Researcher: The target is a glutaredoxin, and the starting binder is a nanobody.
Target sequence: MVKVNMYCTAVCPYCQMAEALLRQKGVQEIVKIRVDLEPALRAEMVRRTGRRTVPQIFIGDTHVGGYDELAALNRSGKLEALLAGGG
Starting binder sequence: QVQLVESGGGLVQAGGSLRLSCAASGITLSNYNMGWYRQAPGKERELVAGIDRYGTVLYYADSVKGRFTISRDNAKNTVYLQMNSLKPEDTAVYYCAAWGPSGDAEQYWGQGTQVTVSS

Predicted starting complex, target first:
């Protein structure tokens, strides 16, 4: 199973929805990068993605984007392949 | 000027039921997605249930599926959480929240209502 990283905050509803979707697809471990706990982590997210909004989801080295992009990958059937082969 | 006011919390025995209400003023809830969060002592606030602006359920936490029901009445500018089969683990302060179609958009919070479930 490929490594999954997610930039998030404690109270973001789309962060919790994204986590639930990933777990439904068999992801057991999600590395959560809490941008609400350290300002440097939000700056890192912006440098890495060009985005200021959470969630920001990486599956292996692939930047998926936020919840909408994750859900679109799921609907198209591509999410499972990315999780299995990204890594 | 925007206020979300929760009510309906209290002390209840395990197995019992409570219905939480969240009445809004200063905004029209039909423009917002709504949710209930809870925060137990020593834990971070977690999303328990969410419902979109059209009345479609967005989310239930696994720990409450089948026991809790979120609903909304846009004519009364109010959102509800029906909590059945309550367990001591459900003890927390419950917060009502409103957020725009984008989760990073404007977000409003209530003051919270205590729910305590005794064994």
């Amino acid at each position: 199973m490929v490594k999954v990283n997610m930039y998030c905050t404690a109270v973001c509803p789309y962060c919790q929805m994204a986590e639930a979707l990933l777990r439904q697809k068999g992801v057991q471990e999600i590395v959560k990068i809490r941008v609400d706990l350290e300002p440097a982590l939000r700056a890192e997210m912006v440098r890495r993605t060009g985005r200021r909004t959470v969630p920001q989801i990486f599956i292996g080295d692939t930047h998926v984007g936020g919840y909408d992009e994750l859900a679109a990958l799921n609907r198209s059937g591509k999410l499972e392949a990315l999780l299995a082969g990204g890594g | 000027q925007v206020q979300l006011v929760e009510s309906g919390g209290g002390l209840v025995q395990a197995g019992g039921s409570l219905r939480l209400s969240c009445a809004a003023s200063g905004i029209t809830l039909s423009n917002y997605n709504m949710g209930w969060y809870r925060q137990a002592p020593g834990k971070e606030r977690e999303l328990v249930a969410g419902i979109d602006r059209y009345g479609t359920v967005l989310y239930y936490a696994d720990s409450v599926k089948g026991r809790f029901t979120i609903s909304r009445d846009n004519a009364k500018n109010t959102v509800y959480l029906q909590m059945n089969s309550l367990k001591p683990e459900d003890t927390a302060v419950y917060y009502c929240a409103a957020w725009g179609p984008s989760g990073d958009a404007e977000q409003y919070w209530g003051q919270g209502t205590q729910v305590t479930v005794s064994s």
The structures and binding effects discussed here are all model predictions, so experiments may show something different.

Researcher: The first step is Pro101→Leu, in the binder's CDR3 loop. Does this variant hold on to the target more tightly?

Modeller: Seemingly not; its predicted grip stays similar, and the starting design remains the incumbent. (Numbering runs straight along each chain, not by an antibody scheme.) The binder's Pro101 makes a hydrogen bond through its backbone to the target's Tyr14, and Leu101 makes the same one. Because the backbone does the work, swapping one nonpolar side chain for another probably changes little.

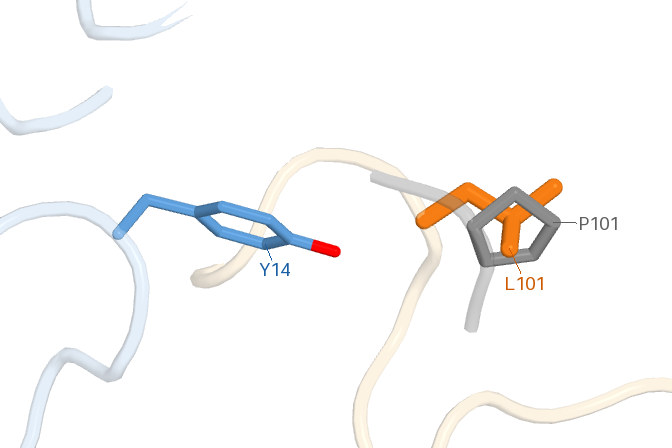
Pro101→Leu in close-up, with the old side chain in gray, the new one in orange and the target's Tyr14 in blue. Only one of the repeated predictions is pictured each time, with dashes for its possible hydrogen bonds; the discussion ignores those that don't recur across predictions.

Researcher: Next door in CDR3 is Gly100. If we make Gly100→Thr, do we lose affinity?

Modeller: No, the prediction is that we gain it, and Thr100 is carried forward in the new incumbent. The contacts don't explain why: residue 100 only grazes the target's Tyr14, before and after. One possibility is that threonine makes the loop less flexible than glycine does, but nothing in the predicted interface confirms that.

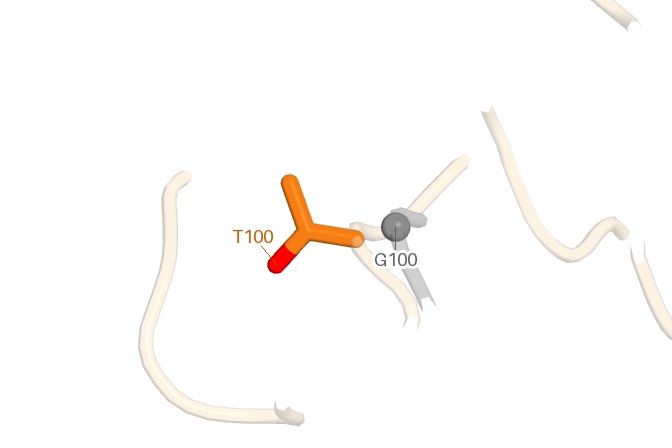
Gly100→Thr in close-up, with no target residue near enough to be drawn.

Researcher: Now Trp99, also in CDR3. Should I expect Trp99→Phe to boost binding?

Modeller: No, expect a decline; the incumbent keeps its tryptophan. In the incumbent, Trp99 lies against the target's Pro13 and Tyr14 and also hydrogen-bonds to Tyr14. Phe99 still touches both residues but has lost the hydrogen bond. Phenylalanine is aromatic but has no polar group in its side chain, which plausibly accounts for the loss.

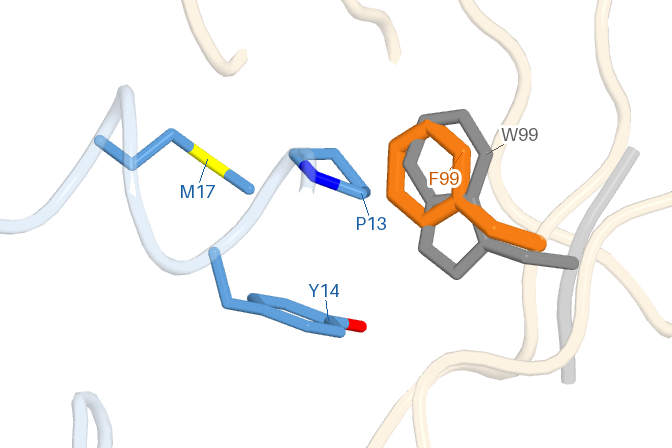
Trp99→Phe in close-up, with the target's Pro13, Tyr14 and Met17.

Researcher: Moving to CDR2, what is the net effect on binding when the incumbent is altered to give the Tyr59→Leu variant?

Modeller: A net loss in binding is predicted, so Tyr59 stays. In the incumbent its ring rests on the target's Met17 and Ala20, two nonpolar helix residues. With Leu59 the model no longer settles on a trustworthy placement, so there are no new contacts to compare. Leucine is nonpolar too, so the likelier shortfall is the missing aromatic ring.

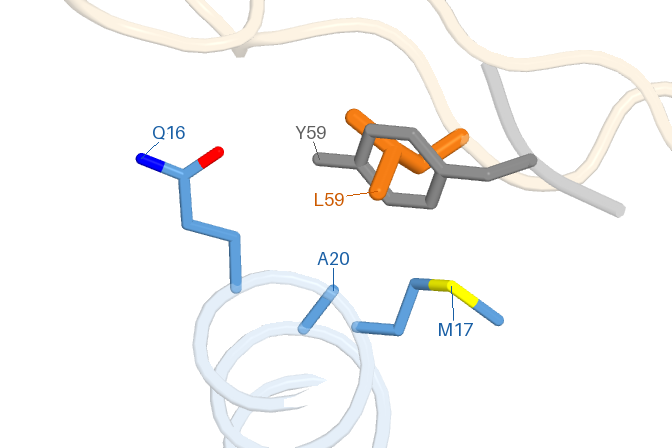
Tyr59→Leu in close-up, with the target's Gln16, Met17 and Ala20.

Researcher: Back to CDR3. If I introduce Trp99→Glu, does binding go down?

Modeller: Yes, it is predicted to drop a long way, and the replacement is not kept. Trp99's contacts with the target's Pro13 and Tyr14 have no dependable counterpart, because the complex is not placed with confidence. Glutamate puts a negative charge where a large aromatic group had been covering a proline, which is probably a poor exchange.

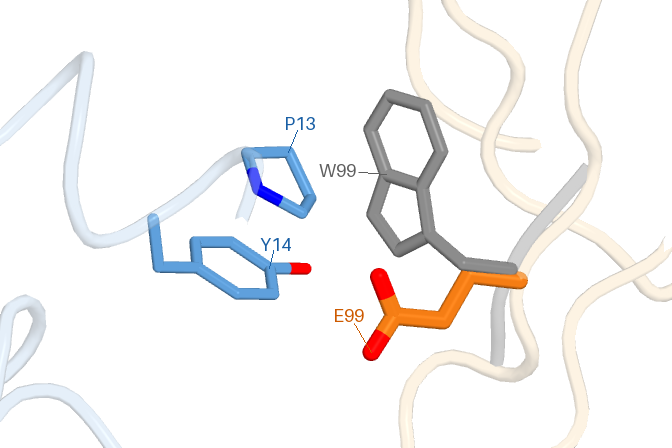
Trp99→Glu in close-up, laid onto the earlier design's pose, with the target's Pro13 and Tyr14.

Researcher: And with a small, uncharged side chain there? Is Trp99→Ala an upgrade over the incumbent for binding?

Modeller: No, it's a downgrade in the predictions, and a large one; Trp99 remains. Again the model offers no reliable pose for the variant. Alanine has neither the bulk to cover the target's Pro13 and Tyr14 nor a polar group to bond with Tyr14, so losing both contributions is a reasonable explanation.

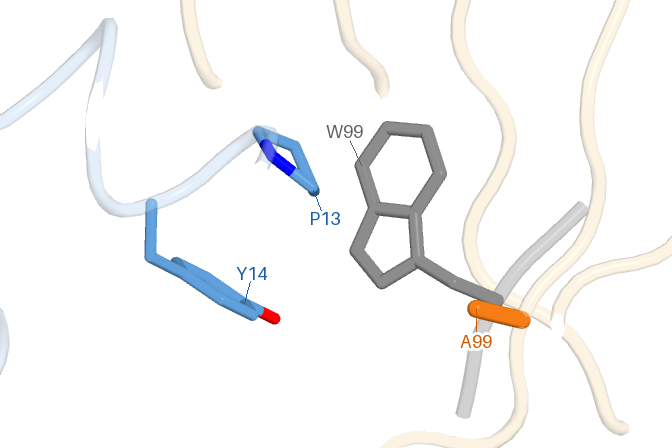
Trp99→Ala in close-up, laid onto the earlier design's pose, with the target's Pro13 and Tyr14.

Researcher: Pro101→Leu comes up again, this time with Thr100 beside it. Does the variant hold on to the target more tightly?

Modeller: Seemingly not; its predicted grip loosens, and Pro101 stays. In the incumbent, Pro101's backbone still bonds to the target's Tyr14, but with Leu101 no confident arrangement emerges. The same replacement was neutral beside Gly100, so its effect may depend on its neighbour. The contacts don't show how.

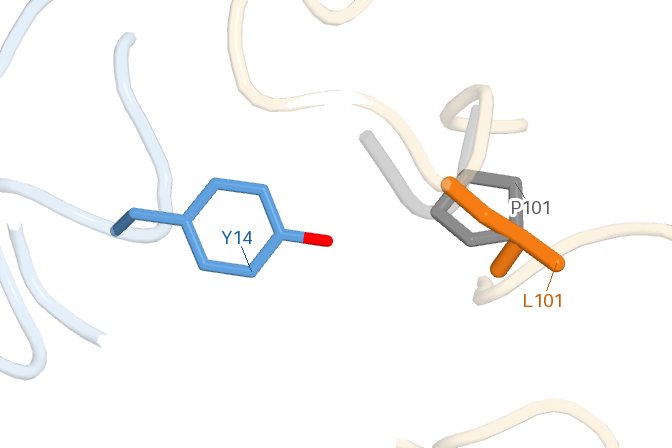
Pro101→Leu in close-up on the Thr100 background, with the target's Tyr14.

Researcher: If we make Pro101→Arg instead, do we lose affinity?

Modeller: No, a gain is predicted, and Arg101 joins Thr100 in the new incumbent. The backbone hydrogen bond to the target's Tyr14 disappears, and Arg101 forms a salt bridge with the target's Asp68. Pairing a positive side chain with a negative one probably more than repays the lost bond, something leucine could not offer.

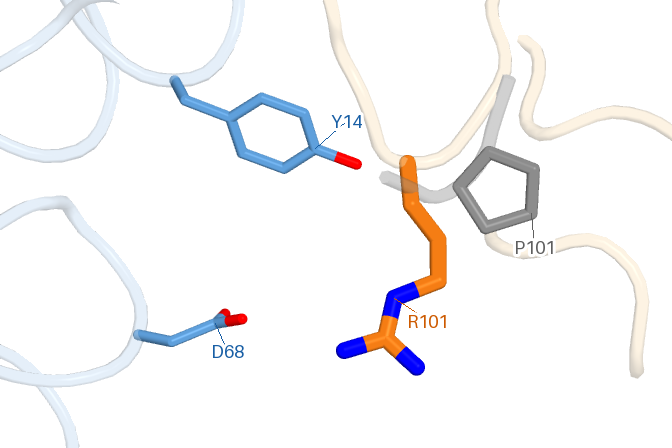
Pro101→Arg in close-up, with the target's Tyr14 and Asp68.

Researcher: Should I expect Trp99→Met to boost binding?

Modeller: No, expect a steep decline; the incumbent is unchanged. Trp99 still covers the target's Pro13 and Tyr14 and bonds to Tyr14, whereas the methionine variant gives no pose worth reading. Methionine is long and nonpolar but not aromatic, so greasiness alone does not seem to be enough here.

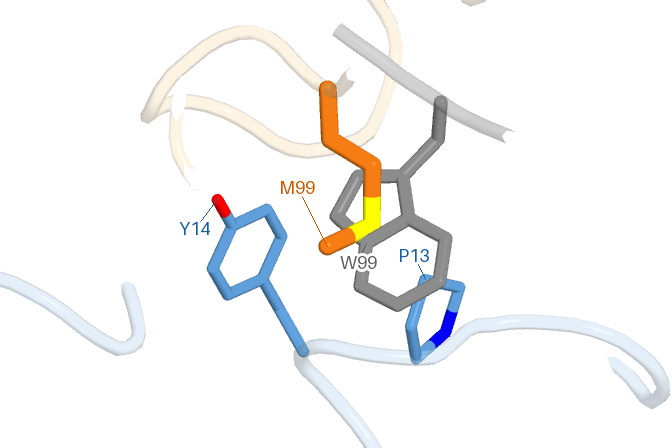
Trp99→Met in close-up, with the target's Pro13 and Tyr14.

Researcher: Further along CDR3 is Gln107. What is the net effect on binding when the incumbent is altered to give the Gln107→Met variant?

Modeller: A net gain in binding is predicted, so Met107 is carried forward with Thr100 and Arg101. Gln107 has only glancing contact with the target's Val11 and Pro13, while Met107 settles against Pro13. A nonpolar side chain probably suits that nonpolar surface better than glutamine's polar amide.

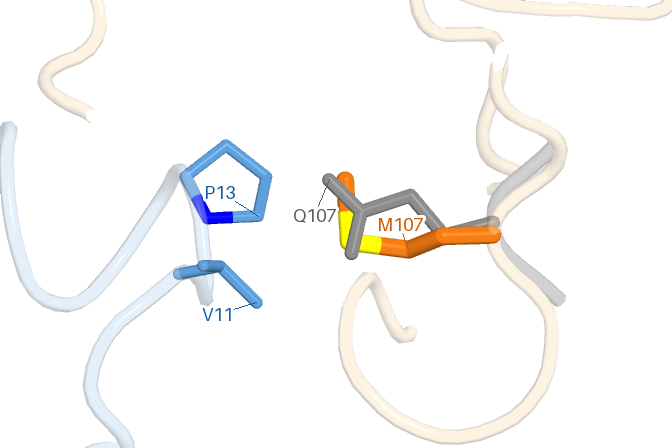
Gln107→Met in close-up, with the target's Val11 and Pro13.

Researcher: Returning to CDR2, if I introduce Tyr59→Met, does binding go down?

Modeller: Yes, it is expected to drop sharply, and Tyr59 is retained. Tyr59 covers the target's Met17 and Ala20; Met59 makes only slight contact with Met17. The surroundings shift as well. The binder's Leu58 now reaches Met17, but Leu47 lets go of it, and Arg45 loses its backbone hydrogen bond to the target's Gln16. As with leucine, the missing aromatic ring is a likely cause.

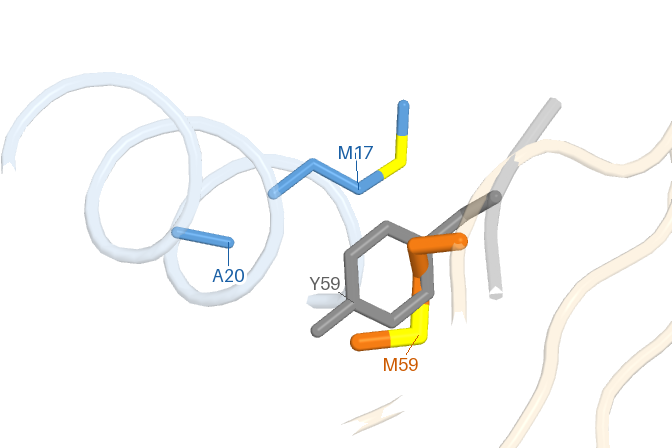
Tyr59→Met in close-up, with the target's Met17 and Ala20.

Researcher: Asp104, in CDR3, has not been touched yet. Is Asp104→Val an upgrade over the incumbent for binding?

Modeller: No, it's a sideways move in the predictions, and the incumbent keeps Asp104. The aspartate forms a salt bridge with the target's Arg42 and lies against Cys12 and Val54. Val104 gives up the charge pairing but touches Cys12, Pro13 and Tyr14. The added nonpolar contact may roughly offset the lost salt bridge.

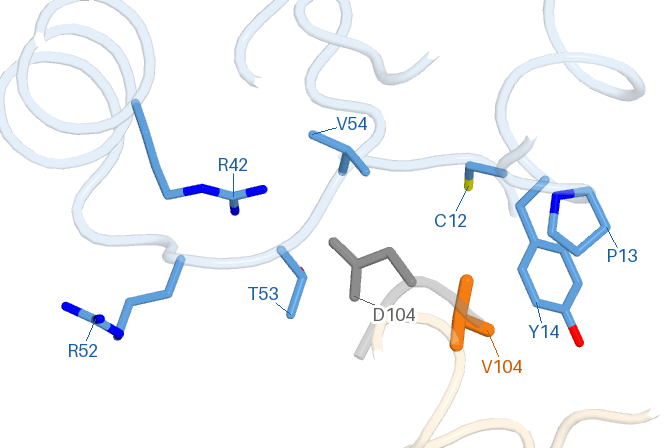
Asp104→Val in close-up, with the target's Cys12, Pro13, Tyr14, Arg42, Arg52, Thr53 and Val54.

Researcher: Does the Trp99→Val variant hold on to the target more tightly?

Modeller: Seemingly not; its predicted grip loosens greatly, and Trp99 stays. No confident pose replaces the tryptophan's contacts with the target's Pro13 and Tyr14. Valine is nonpolar but much smaller, and it lacks both the ring and the polar group, so the explanation offered for alanine probably applies here too.

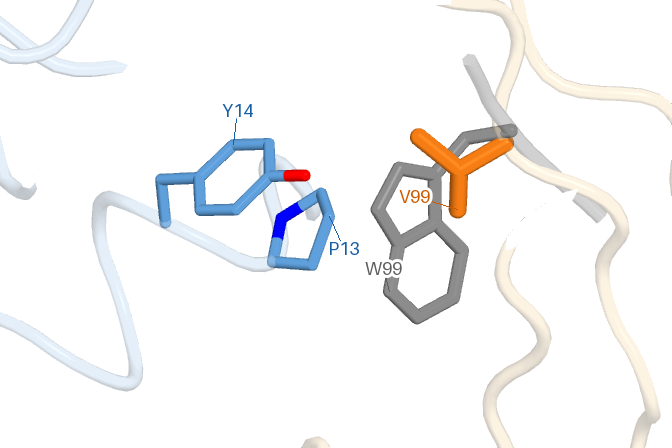
Trp99→Val in close-up, laid onto the earlier design's pose, with the target's Pro13 and Tyr14.

Researcher: Tyrosine has both a ring and a polar group. If we make Trp99→Tyr, do we lose affinity?

Modeller: Yes, affinity is predicted to fall a long way, and the replacement is dropped. Tyr99 still rests on the target's Pro13 but loses both the packing and the hydrogen bond to Tyr14. Having a ring and a polar group is evidently not sufficient in the model; tryptophan's larger ring system may be what lets it serve both target residues.

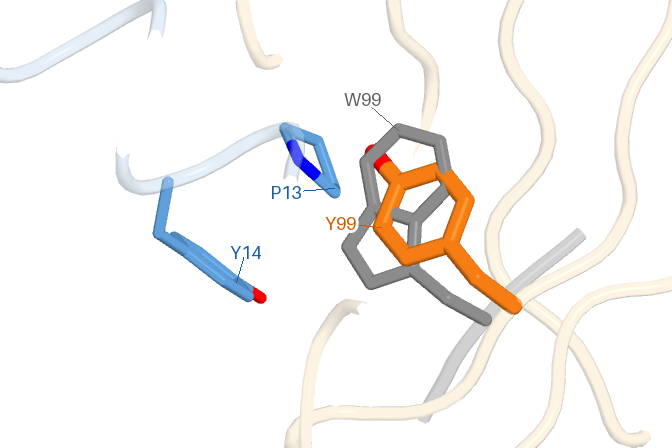
Trp99→Tyr in close-up, with the target's Pro13 and Tyr14.

Researcher: Turning to CDR1, should I expect Asn33→Gly to boost binding?

Modeller: No, expect a large decline; Asn33 is kept. It hydrogen-bonds to the target's Tyr14, and Gly33 makes no lasting contact with the target. The salt bridge between the binder's Glu44 and the target's Arg34 is lost as well. Glycine has no side chain to replace asparagine's polar group, which probably explains at least part of the fall.

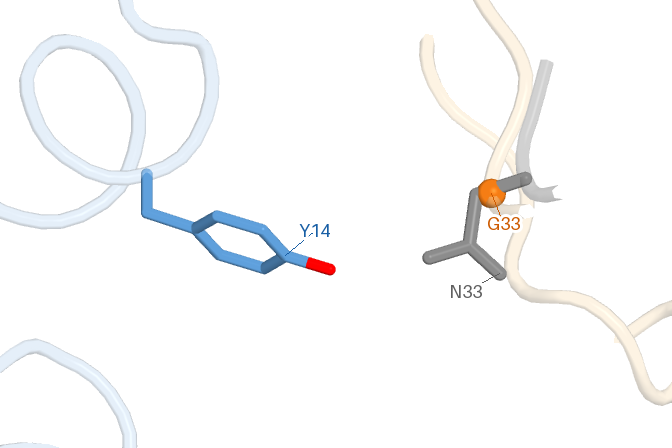
Asn33→Gly in close-up, with the target's Tyr14.

Researcher: Also in CDR1, what is the net effect on binding when the incumbent is altered to give the Leu29→Ile variant?

Modeller: No net effect is predicted, and Leu29 stays. Neither side chain keeps a steady contact with the target, and the two are nonpolar and equal in size, so a flat result is unsurprising.

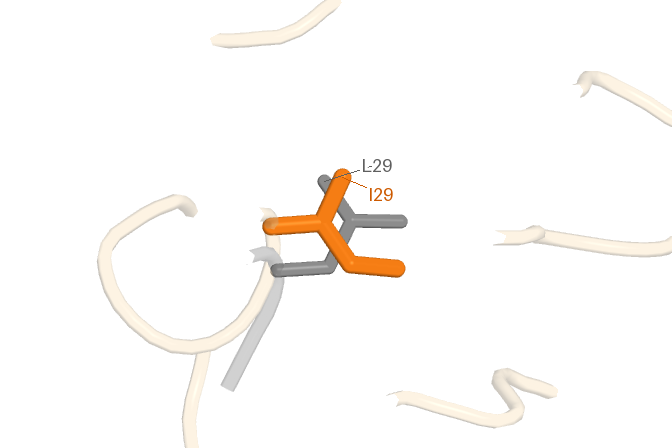
Leu29→Ile in close-up, with no target residue near enough to be drawn.

Researcher: That was the last step. Which design finishes as the incumbent?

Modeller: The one carrying Gly100→Thr + Pro101→Arg + Gln107→Met. It is predicted to bind far better than the starting design, though confidence in its modelled interface is only moderate.
Final binder sequence: QVQLVESGGGLVQAGGSLRLSCAASGITLSNYNMGWYRQAPGKERELVAGIDRYGTVLYYADSVKGRFTISRDNAKNTVYLQMNSLKPEDTAVYYCAAWTRSGDAEMYWGQGTQVTVSS

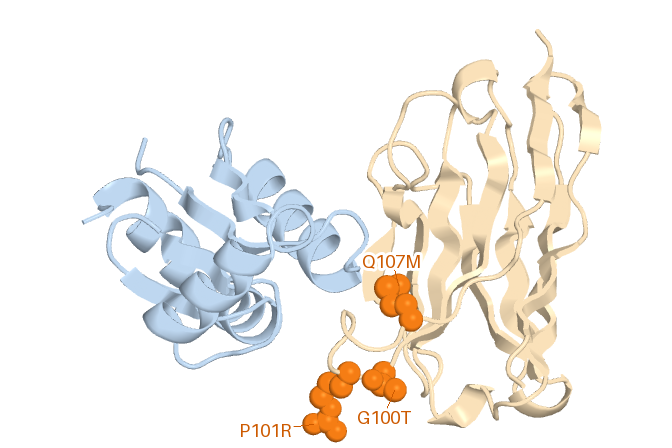
The whole final complex, with the target in pale blue, the binder in pale orange and the replaced side chains as orange spheres.

Researcher: What does this target want from a binder?

Modeller: The predictions favor a binder built around the target's Pro13, Tyr14 and Met17. Position 99 is the most demanding: keep tryptophan. Phenylalanine costs least among the replacements tried, while tyrosine, methionine, valine, alanine and glutamate all cost a great deal. Position 59 favors tyrosine against Met17 and Ala20, and neither leucine nor methionine substitutes for it. Position 33 favors asparagine, which bonds to Tyr14; only glycine was tried there, so other polar residues remain open.

At 107, a nonpolar side chain such as methionine is favored over glutamine, beside Pro13. At 101, a positive charge that can reach Asp68 looks useful, whereas leucine is neutral or harmful depending on its surroundings. Threonine is favored over glycine at 100, for reasons the contacts leave unclear. Position 104 appears tolerant, since aspartate and valine come out level.

The framework contributes too: Tyr37 and Trp109 meet Val11, Glu44 pairs with Arg34, Arg45 bonds to Gln16, and Leu47 covers Pro13, Gln16 and Met17. None of these was replaced, so their importance is inferred from contacts alone. The main things to avoid are shrinking or charging the side chain at 99, giving up the aromatic ring at 59, and removing the polar side chain at 33.